# Reading an antibody interface with Phi92_gp183

A loop lysine stands out on the target, Phi92_gp183, cupped by acidic side chains of the starting antibody Fv. Every structure and binding outcome described here is computed rather than measured.

Target sequence: MRKVNVEVLEKFKNTRDCTIGKVYEAILLEDGDIVPAPYHAFNGQVSKVEGGLAICFIDDVGDAVAFPIINKEDKLKITELN

Starting design: VH: EVQLQQSGPELEKPGASVKISCMASGYTFTKYIMNWVKQSNGKSLEWIGNILPGDGDTRYNQKFKDKATLTVDKSSSTAYMQLKSLTSEDSAVYYCARQSSERSGYSGMGYWGQGTSVTVSS VL: DIVMTQSPATLSVTPGDRVSLSCRASQSILFLLHWYQQKSHESPRLLIKYASQSVIPSRFSGSGSGSDFTLSINSVEPEDVGVYYCQNDNEDPETFGSGTKLEIK

Modelled complex:
Amino acid sequence: MRKVNVEVLEKFKNTRDCTIGKVYEAILLEDGDIVPAPYHAFNGQVSKVEGGLAICFIDDVGDAVAFPIINKEDKLKITELN
Amino acid sequence: EVQLQQSGPELEKPGASVKISCMASGYTFTKYIMNWVKQSNGKSLEWIGNILPGDGDTRYNQKFKDKATLTVDKSSSTAYMQLKSLTSEDSAVYYCARQSSERSGYSGMGYWGQGTSVTVSS
Amino acid sequence: DIVMTQSPATLSVTPGDRVSLSCRASQSILFLLHWYQQKSHESPRLLIKYASQSVIPSRFSGSGSGSDFTLSINSVEPEDVGVYYCQNDNEDPETFGSGTKLEIK
Repeated sequence: MRKVNVEVLEKFKNTRDCTIGKVYEAILLEDGDIVPAPYHAFNGQVSKVEGGLAICFIDDVGDAVAFPIINKEDKLKITELN
Repeated sequence: EVQLQQSGPELEKPGASVKISCMASGYTFTKYIMNWVKQSNGKSLEWIGNILPGDGDTRYNQKFKDKATLTVDKSSSTAYMQLKSLTSEDSAVYYCARQSSERSGYSGMGYWGQGTSVTVSS
Repeated sequence: DIVMTQSPATLSVTPGDRVSLSCRASQSILFLLHWYQQKSHESPRLLIKYASQSVIPSRFSGSGSGSDFTLSINSVEPEDVGVYYCQNDNEDPETFGSGTKLEIK
């Protein structure tokens, strides 16, 4: 997993509480990565990323969001940090 | 106690419109997303759309965007769904269902109304 | 739209059996999946959210992530008769599976 910046270019369900043009500090998850806290399911459930890339960050209302980016790549601008 | 009380059964003719109400109690109405779900006799559930009563923000399943209109009356804590241009395919049970968590769109539908049967005569 | 495929369509069991119900998404939805129970003549009831979080401590448990999910009942009781639905909550439309009917033989 890698630290990235994500900018929302076009809103969709997972970015309902985001602002177009705002940059969020995010974690980019790769296939096989374990979803980190606080973005995983509660009660110690281990959730692995399967079938591509996923991203997680905190939205404008303070909610932890995590979702696969498949079919949403053109709606996000992701910039890797180092 | 969270309760969602829906309006009673509707029998309508093709081409008519119907407006189903869902009166909410036991929580702060403006802070929770209200969903609407269609269930056709023994078939899988279909999500119609939802509304956040506090600001009136709506999202629709594209299949229903020209069929259903979602509104709220904050003063009576009541959500509404209007179905227009009814056909026999609109005959179903319709549910209102509140999201489990405040403002969260990911928390599942934790509270359901009793359902409203709509029958469109052929 | 994300297609949710449930199997089996009908599951006939004996009280006390441990059973598992399958739900498969047509693409990864991470853990953004919920399970509902609907008994005859009742509204659906949320059982499991986020694939694995039980809404009420019960004989029901959920597992899986990505595209393959399971609802487990560790000891079936007669009151568990009904239809069980999984639901995609990753993207609109929030699609449901066609359901698994649980019945006592």

HC and LC mark the antibody's heavy and light chains, each numbered sequentially. Each round mutates the reference, the best design so far.

## Round 1: HC Y106N/LC S52H

Q: What follows from asparagine in CDR-H3 and histidine in CDR-L2?

A: Computed binding goes up, and both mutations enter the reference. HC Tyr106 hydrogen-bonds to target Asn14 and lies against Val65, whereas asparagine only grazes target Lys13. LC His52, like serine, rests on target Gln45. These contacts do not explain the gain.

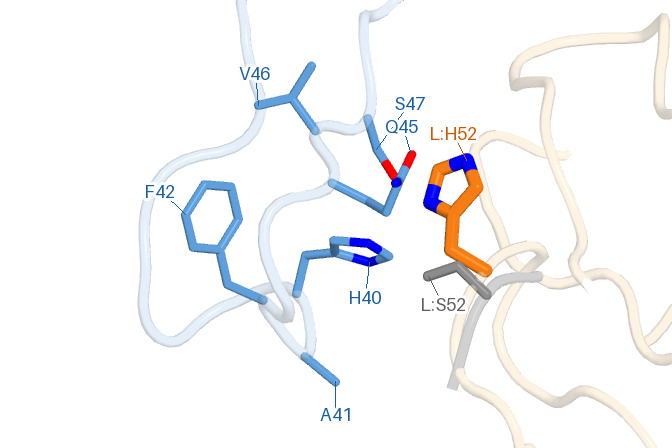
LC S52H near target Phe42 and Gln45, with the old side chain gray, the new one orange and target residues blue. Throughout, dashed lines are the polar contacts of just the one model drawn; the text goes by what most predictions agree on, which may be fewer bonds.

## Round 2: HC G105E/LC F31L

Q: How do glutamate in CDR-H3 and leucine in CDR-L1 fare?

A: Predicted affinity decreases, so the reference stands. HC Glu105 keeps glycine's backbone bond to target Lys13 and adds a salt bridge with Arg16. However, LC Leu31 loses phenylalanine's contacts with target Val35, His40 and Ala66 while picking up Phe42. The lost aromatic packing may outweigh the new charge pair.

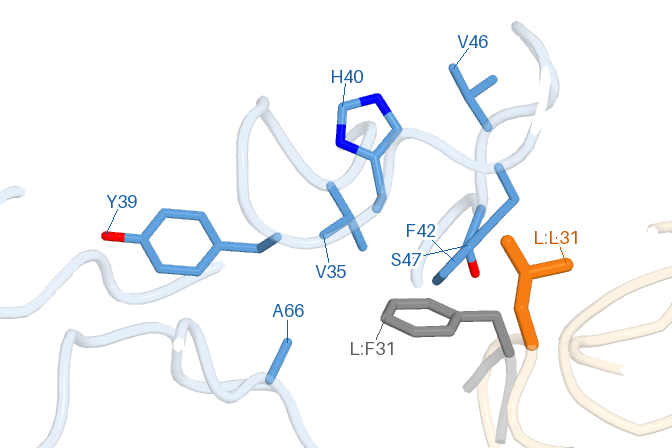
LC F31L among target Val35, His40, Phe42 and Ala66.

## Round 3: LC L32Y/E91D

Q: What about tyrosine in CDR-L1 and a shorter acid in CDR-L3?

A: Predicted affinity increases, and both are kept. LC Leu32 only brushes the target, but tyrosine hydrogen-bonds to the backbone of target Ala66, in a strand. LC Asp91 preserves glutamate's salt bridge with target Lys72. The new bond plausibly helps, though this round cannot separate the mutations.

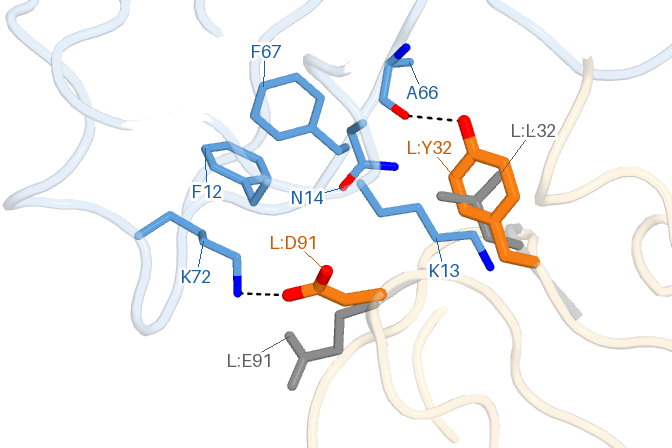
LC L32Y/E91D with target Ala66 and Lys72.

## Round 4: HC G105A/LC F31L

Q: What if the CDR-L1 leucine comes with alanine in CDR-H3?

A: Computed binding goes down sharply, and neither is kept. HC Ala105 touches target Lys13 but lacks glycine's backbone bond. LC Leu31 retains target Ser47 while losing Ala41 and Ala66. Either loss could contribute.

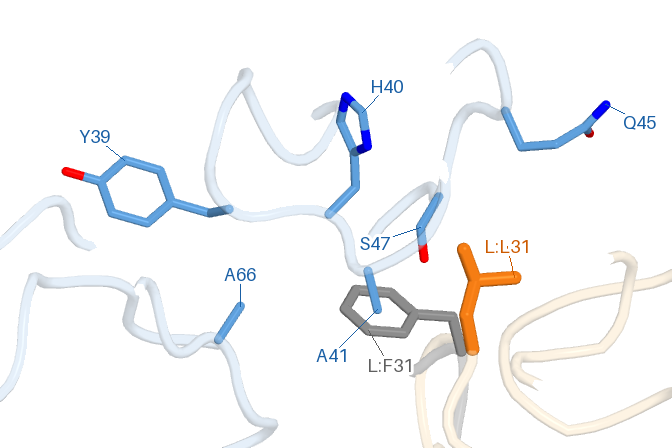
LC F31L beside target Ala41, Ser47 and Ala66.

## Round 5: LC Y32D

Q: How does aspartate compare with tyrosine in CDR-L1?

A: It brings a large decrease in predicted affinity, so tyrosine stays. The hydrogen bond to the target Ala66 backbone disappears, probably because aspartate is too short to reach. Elsewhere, LC Asp92 loses its salt bridge with target Lys13.

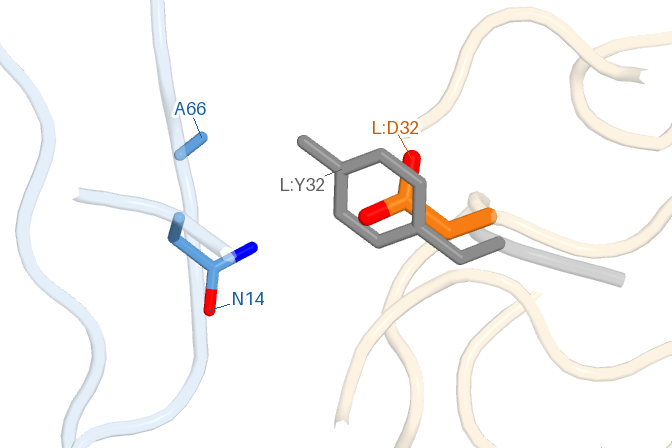
LC Y32D near target Asn14 and Ala66.

## Round 6: LC S28L/N90R

Q: What do leucine in CDR-L1 and arginine in CDR-L3 do?

A: Computed binding goes down, leaving the reference unchanged. LC Leu28 trades serine's hydrogen bond to the target Glu50 backbone for packing against that loop. LC Arg90 keeps asparagine's contacts with target Asn14 and Pro68. The missing hydroxyl is a possible cause.

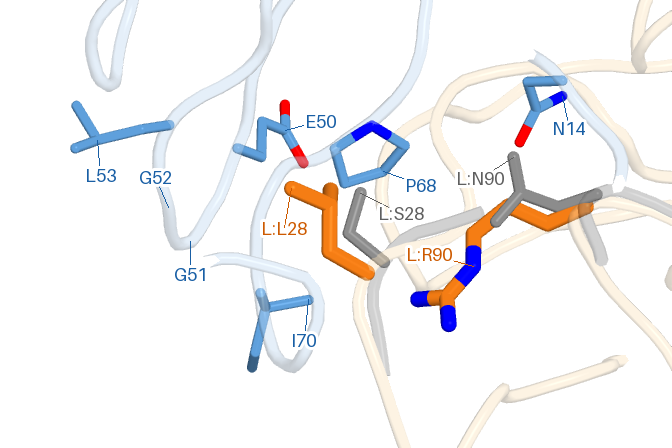
LC S28L/N90R with target Asn14, Glu50 and Pro68.

## Round 7: HC N106L/LC Y32I

Q: How do branched hydrophobic residues fare in CDR-H3 and CDR-L1?

A: Predicted affinity decreases steeply, and both are dropped. HC Leu106 leans on target Lys13, which asparagine hardly reaches. LC Ile32 has no hydroxyl to bond with the target Ala66 backbone, a loss that echoes round 5.

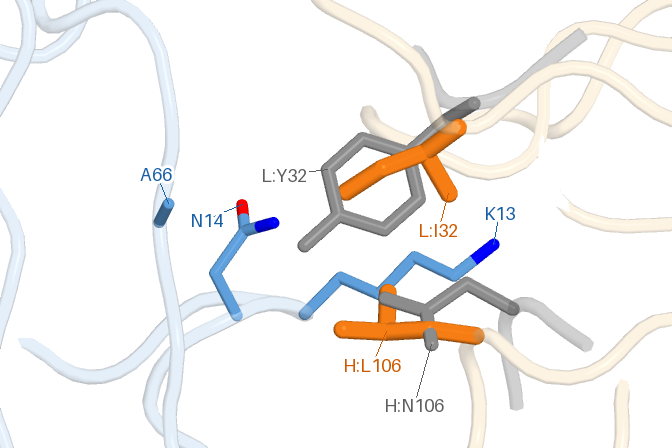
HC N106L/LC Y32I near target Lys13 and Ala66.

## Round 8: HC N50L/LC I29R

Q: What comes of leucine in CDR-H2 and arginine in CDR-L1?

A: Computed binding goes far down, and the reference holds. HC Asn50 has no stable target contact, and LC Ile29 merely skims target Pro68. The mutant cannot be placed reliably, so its contacts offer no explanation. The original residues may support the antibody's loop shapes.

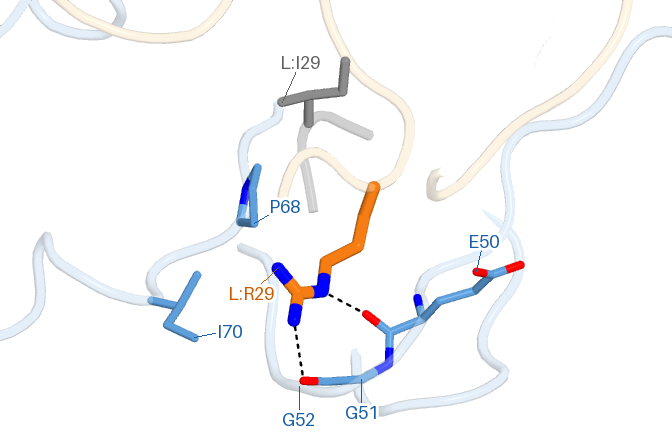
LC I29R with target Glu50, Pro68 and Ile70.

## Round 9: LC Y32E/Q53I

Q: Where do glutamate in CDR-L1 and isoleucine in CDR-L2 lead?

A: To a large decrease in predicted affinity, so neither is retained. LC Ile53 lies against target Phe42, as glutamine does. LC Glu32 loses the bond to target Ala66. Unlike tyrosine, a charged carboxylate cannot donate a hydrogen bond, which may matter as much as reach.

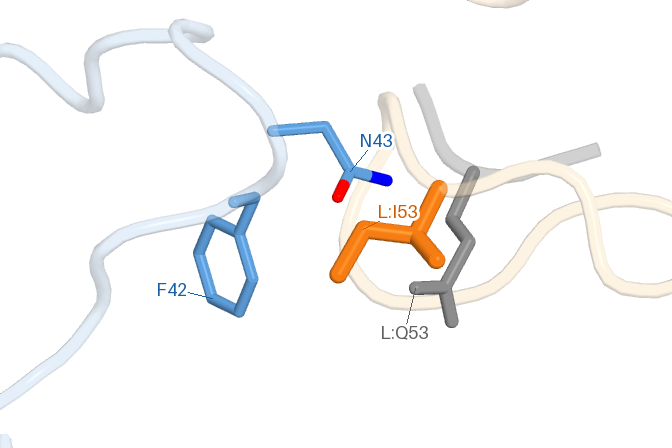
LC Q53I beside target Phe42 and Asn43.

## Round 10: LC N90F/D92E

Q: What happens with an aromatic ring and a longer acid in CDR-L3?

A: Computed binding goes down heavily, and the pair is discarded. LC Phe90 keeps asparagine's contacts and adds packing with target Asn14 and Phe67. LC Glu92 touches target Lys13 without aspartate's salt bridge, suggesting that geometry matters alongside charge.

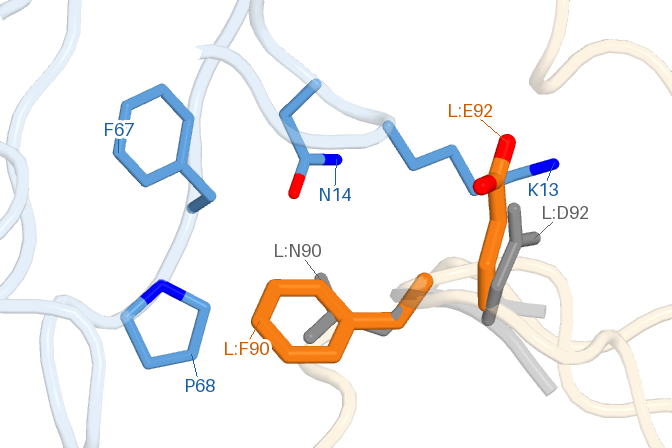
LC N90F/D92E with target Lys13, Asn14 and Phe67.

## Round 11: LC S28D/L30N

Q: How does a more polar CDR-L1 perform?

A: Predicted affinity decreases greatly, so the reference remains. LC Ser28 bonds to the target Glu50 backbone, and LC Leu30 covers target Val49, Ala66, Phe67 and Pro68. The mutant's position is too uncertain to assign contacts, but asparagine probably suits that hydrophobic patch poorly.

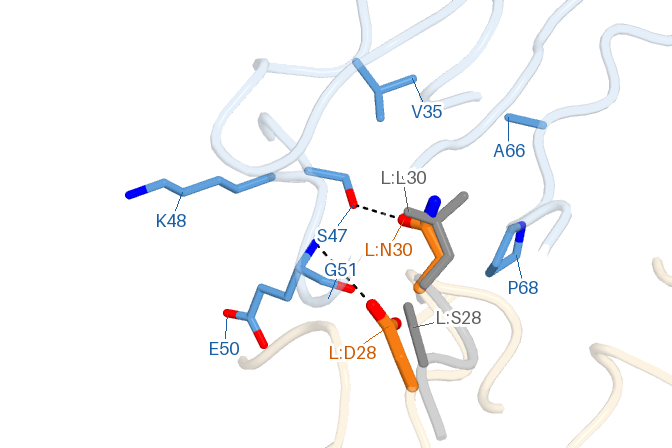
LC S28D/L30N near target Glu50, Ala66 and Pro68.

## Round 12: LC F31D

Q: What if an acid replaces the phenylalanine in CDR-L1?

A: Computed binding goes down, and phenylalanine stays. Aspartate hydrogen-bonds to target Ser47 and touches Phe42, but gives up Ala41 and Ala66. As in both leucine variants, framework LC Ser65 loses its bond to the target Lys48 backbone, so the ring may help seat this region.

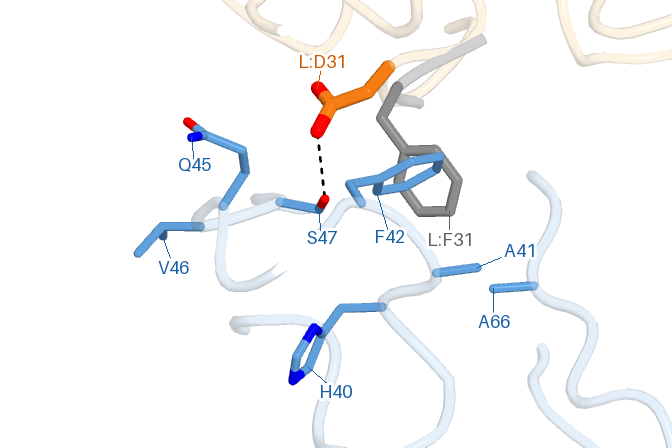
LC F31D among target Ala41, Phe42, Ser47 and Ala66.

## Round 13: HC I33W

Q: What does a bulky tryptophan do in CDR-H1?

A: Predicted affinity increases, making this the reference. Isoleucine scarcely reaches target Arg16, while tryptophan settles against it. A broad, electron-rich ring suits arginine's flat, positive group, which likely explains the gain.

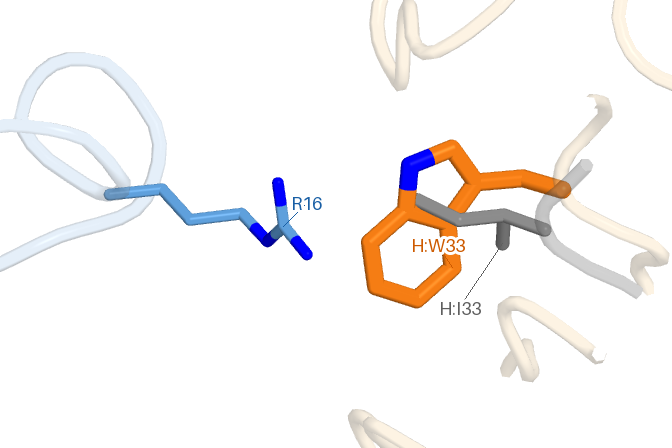
HC I33W beside target Arg16.

## Round 14: LC I29G

Q: What follows from removing a side chain in CDR-L1?

A: Computed binding goes down sharply, so isoleucine remains. LC Ile29 only brushes target Pro68, and glycine gains a backbone bond with target Glu50. However, LC Ser28 shifts its bond from target Glu50 to Gly51, and LC Leu30 loses target Val49. Together with round 8, this suggests that isoleucine braces the loop.

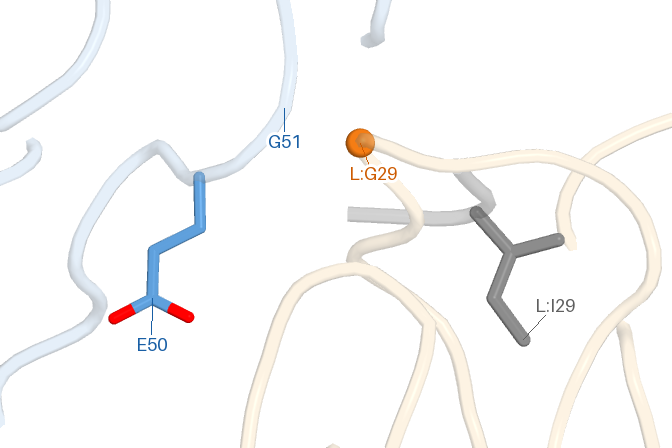
LC I29G near target Glu50 and Gly51, with the old binder laid onto the new pose.

## Round 15: HC D57E/LC H52T

Q: How do a longer acid in CDR-H2 and threonine in CDR-L2 fare?

A: Computed binding goes up, and both join the reference. HC Glu57 keeps the salt bridge with target Arg16, and LC Thr52, like histidine, only grazes target Gln45. LC Phe31 gains contact with that glutamine, but the cause of the improvement is unclear.

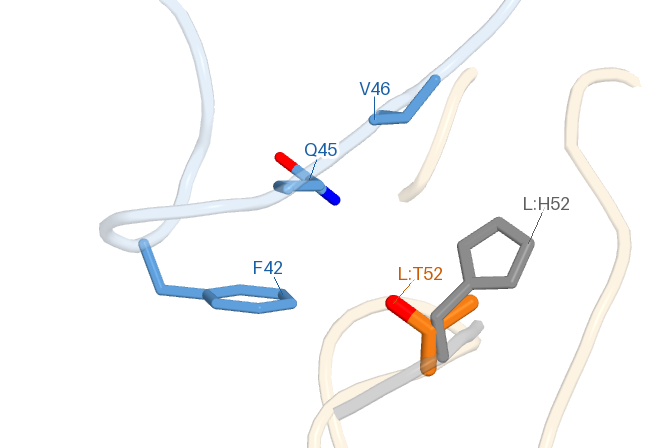
LC H52T near target Phe42, Gln45 and Val46.

## What the target wants

The best design carries HC I33W/D57E/Y106N and LC L32Y/S52T/E91D. Its predicted affinity is far above the starting design's, and its interface is modelled confidently.

Final design: VH: EVQLQQSGPELEKPGASVKISCMASGYTFTKYWMNWVKQSNGKSLEWIGNILPGDGETRYNQKFKDKATLTVDKSSSTAYMQLKSLTSEDSAVYYCARQSSERSGNSGMGYWGQGTSVTVSS VL: DIVMTQSPATLSVTPGDRVSLSCRASQSILFYLHWYQQKSHESPRLLIKYATQSVIPSRFSGSGSGSDFTLSINSVEPEDVGVYYCQNDNDDPETFGSGTKLEIK

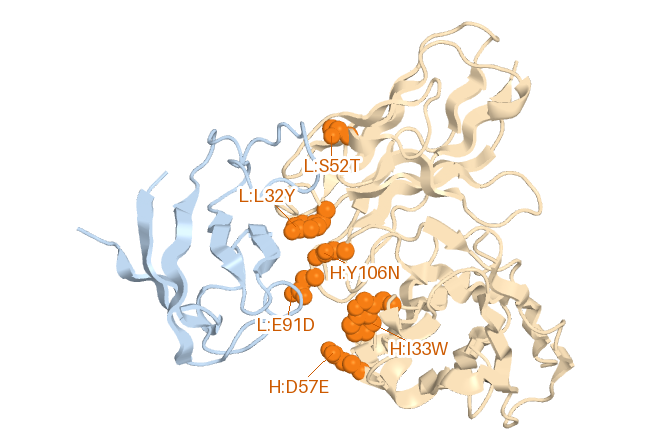
The final complex, with the target pale blue, the binder pale orange and side chains that differ from the start as orange spheres.

The predictions favor a CDR-L1 that combines packing with hydrogen bonds to the target backbone. Hydrophobic LC Leu30 covers target Ala66 to Pro68, aromatic LC Phe31 meets target Ala41, and LC Ile29 probably supports both. The hydroxyls of LC Ser28 and LC Tyr32 suit the backbone of target Glu50 and Ala66.

Around target Arg16, they favor aromatic HC Trp33 with acidic HC Asp55 and HC Glu57. Target Lys72 pairs with LC Asp91, and target Lys13 with LC Asp92 and LC Glu94.

They disfavor acidic or aliphatic replacements at LC positions 31 and 32, removal of the LC Ile29 side chain, and mutations that break the LC Asp92 salt bridge. An added contact alone does not ensure higher predicted affinity.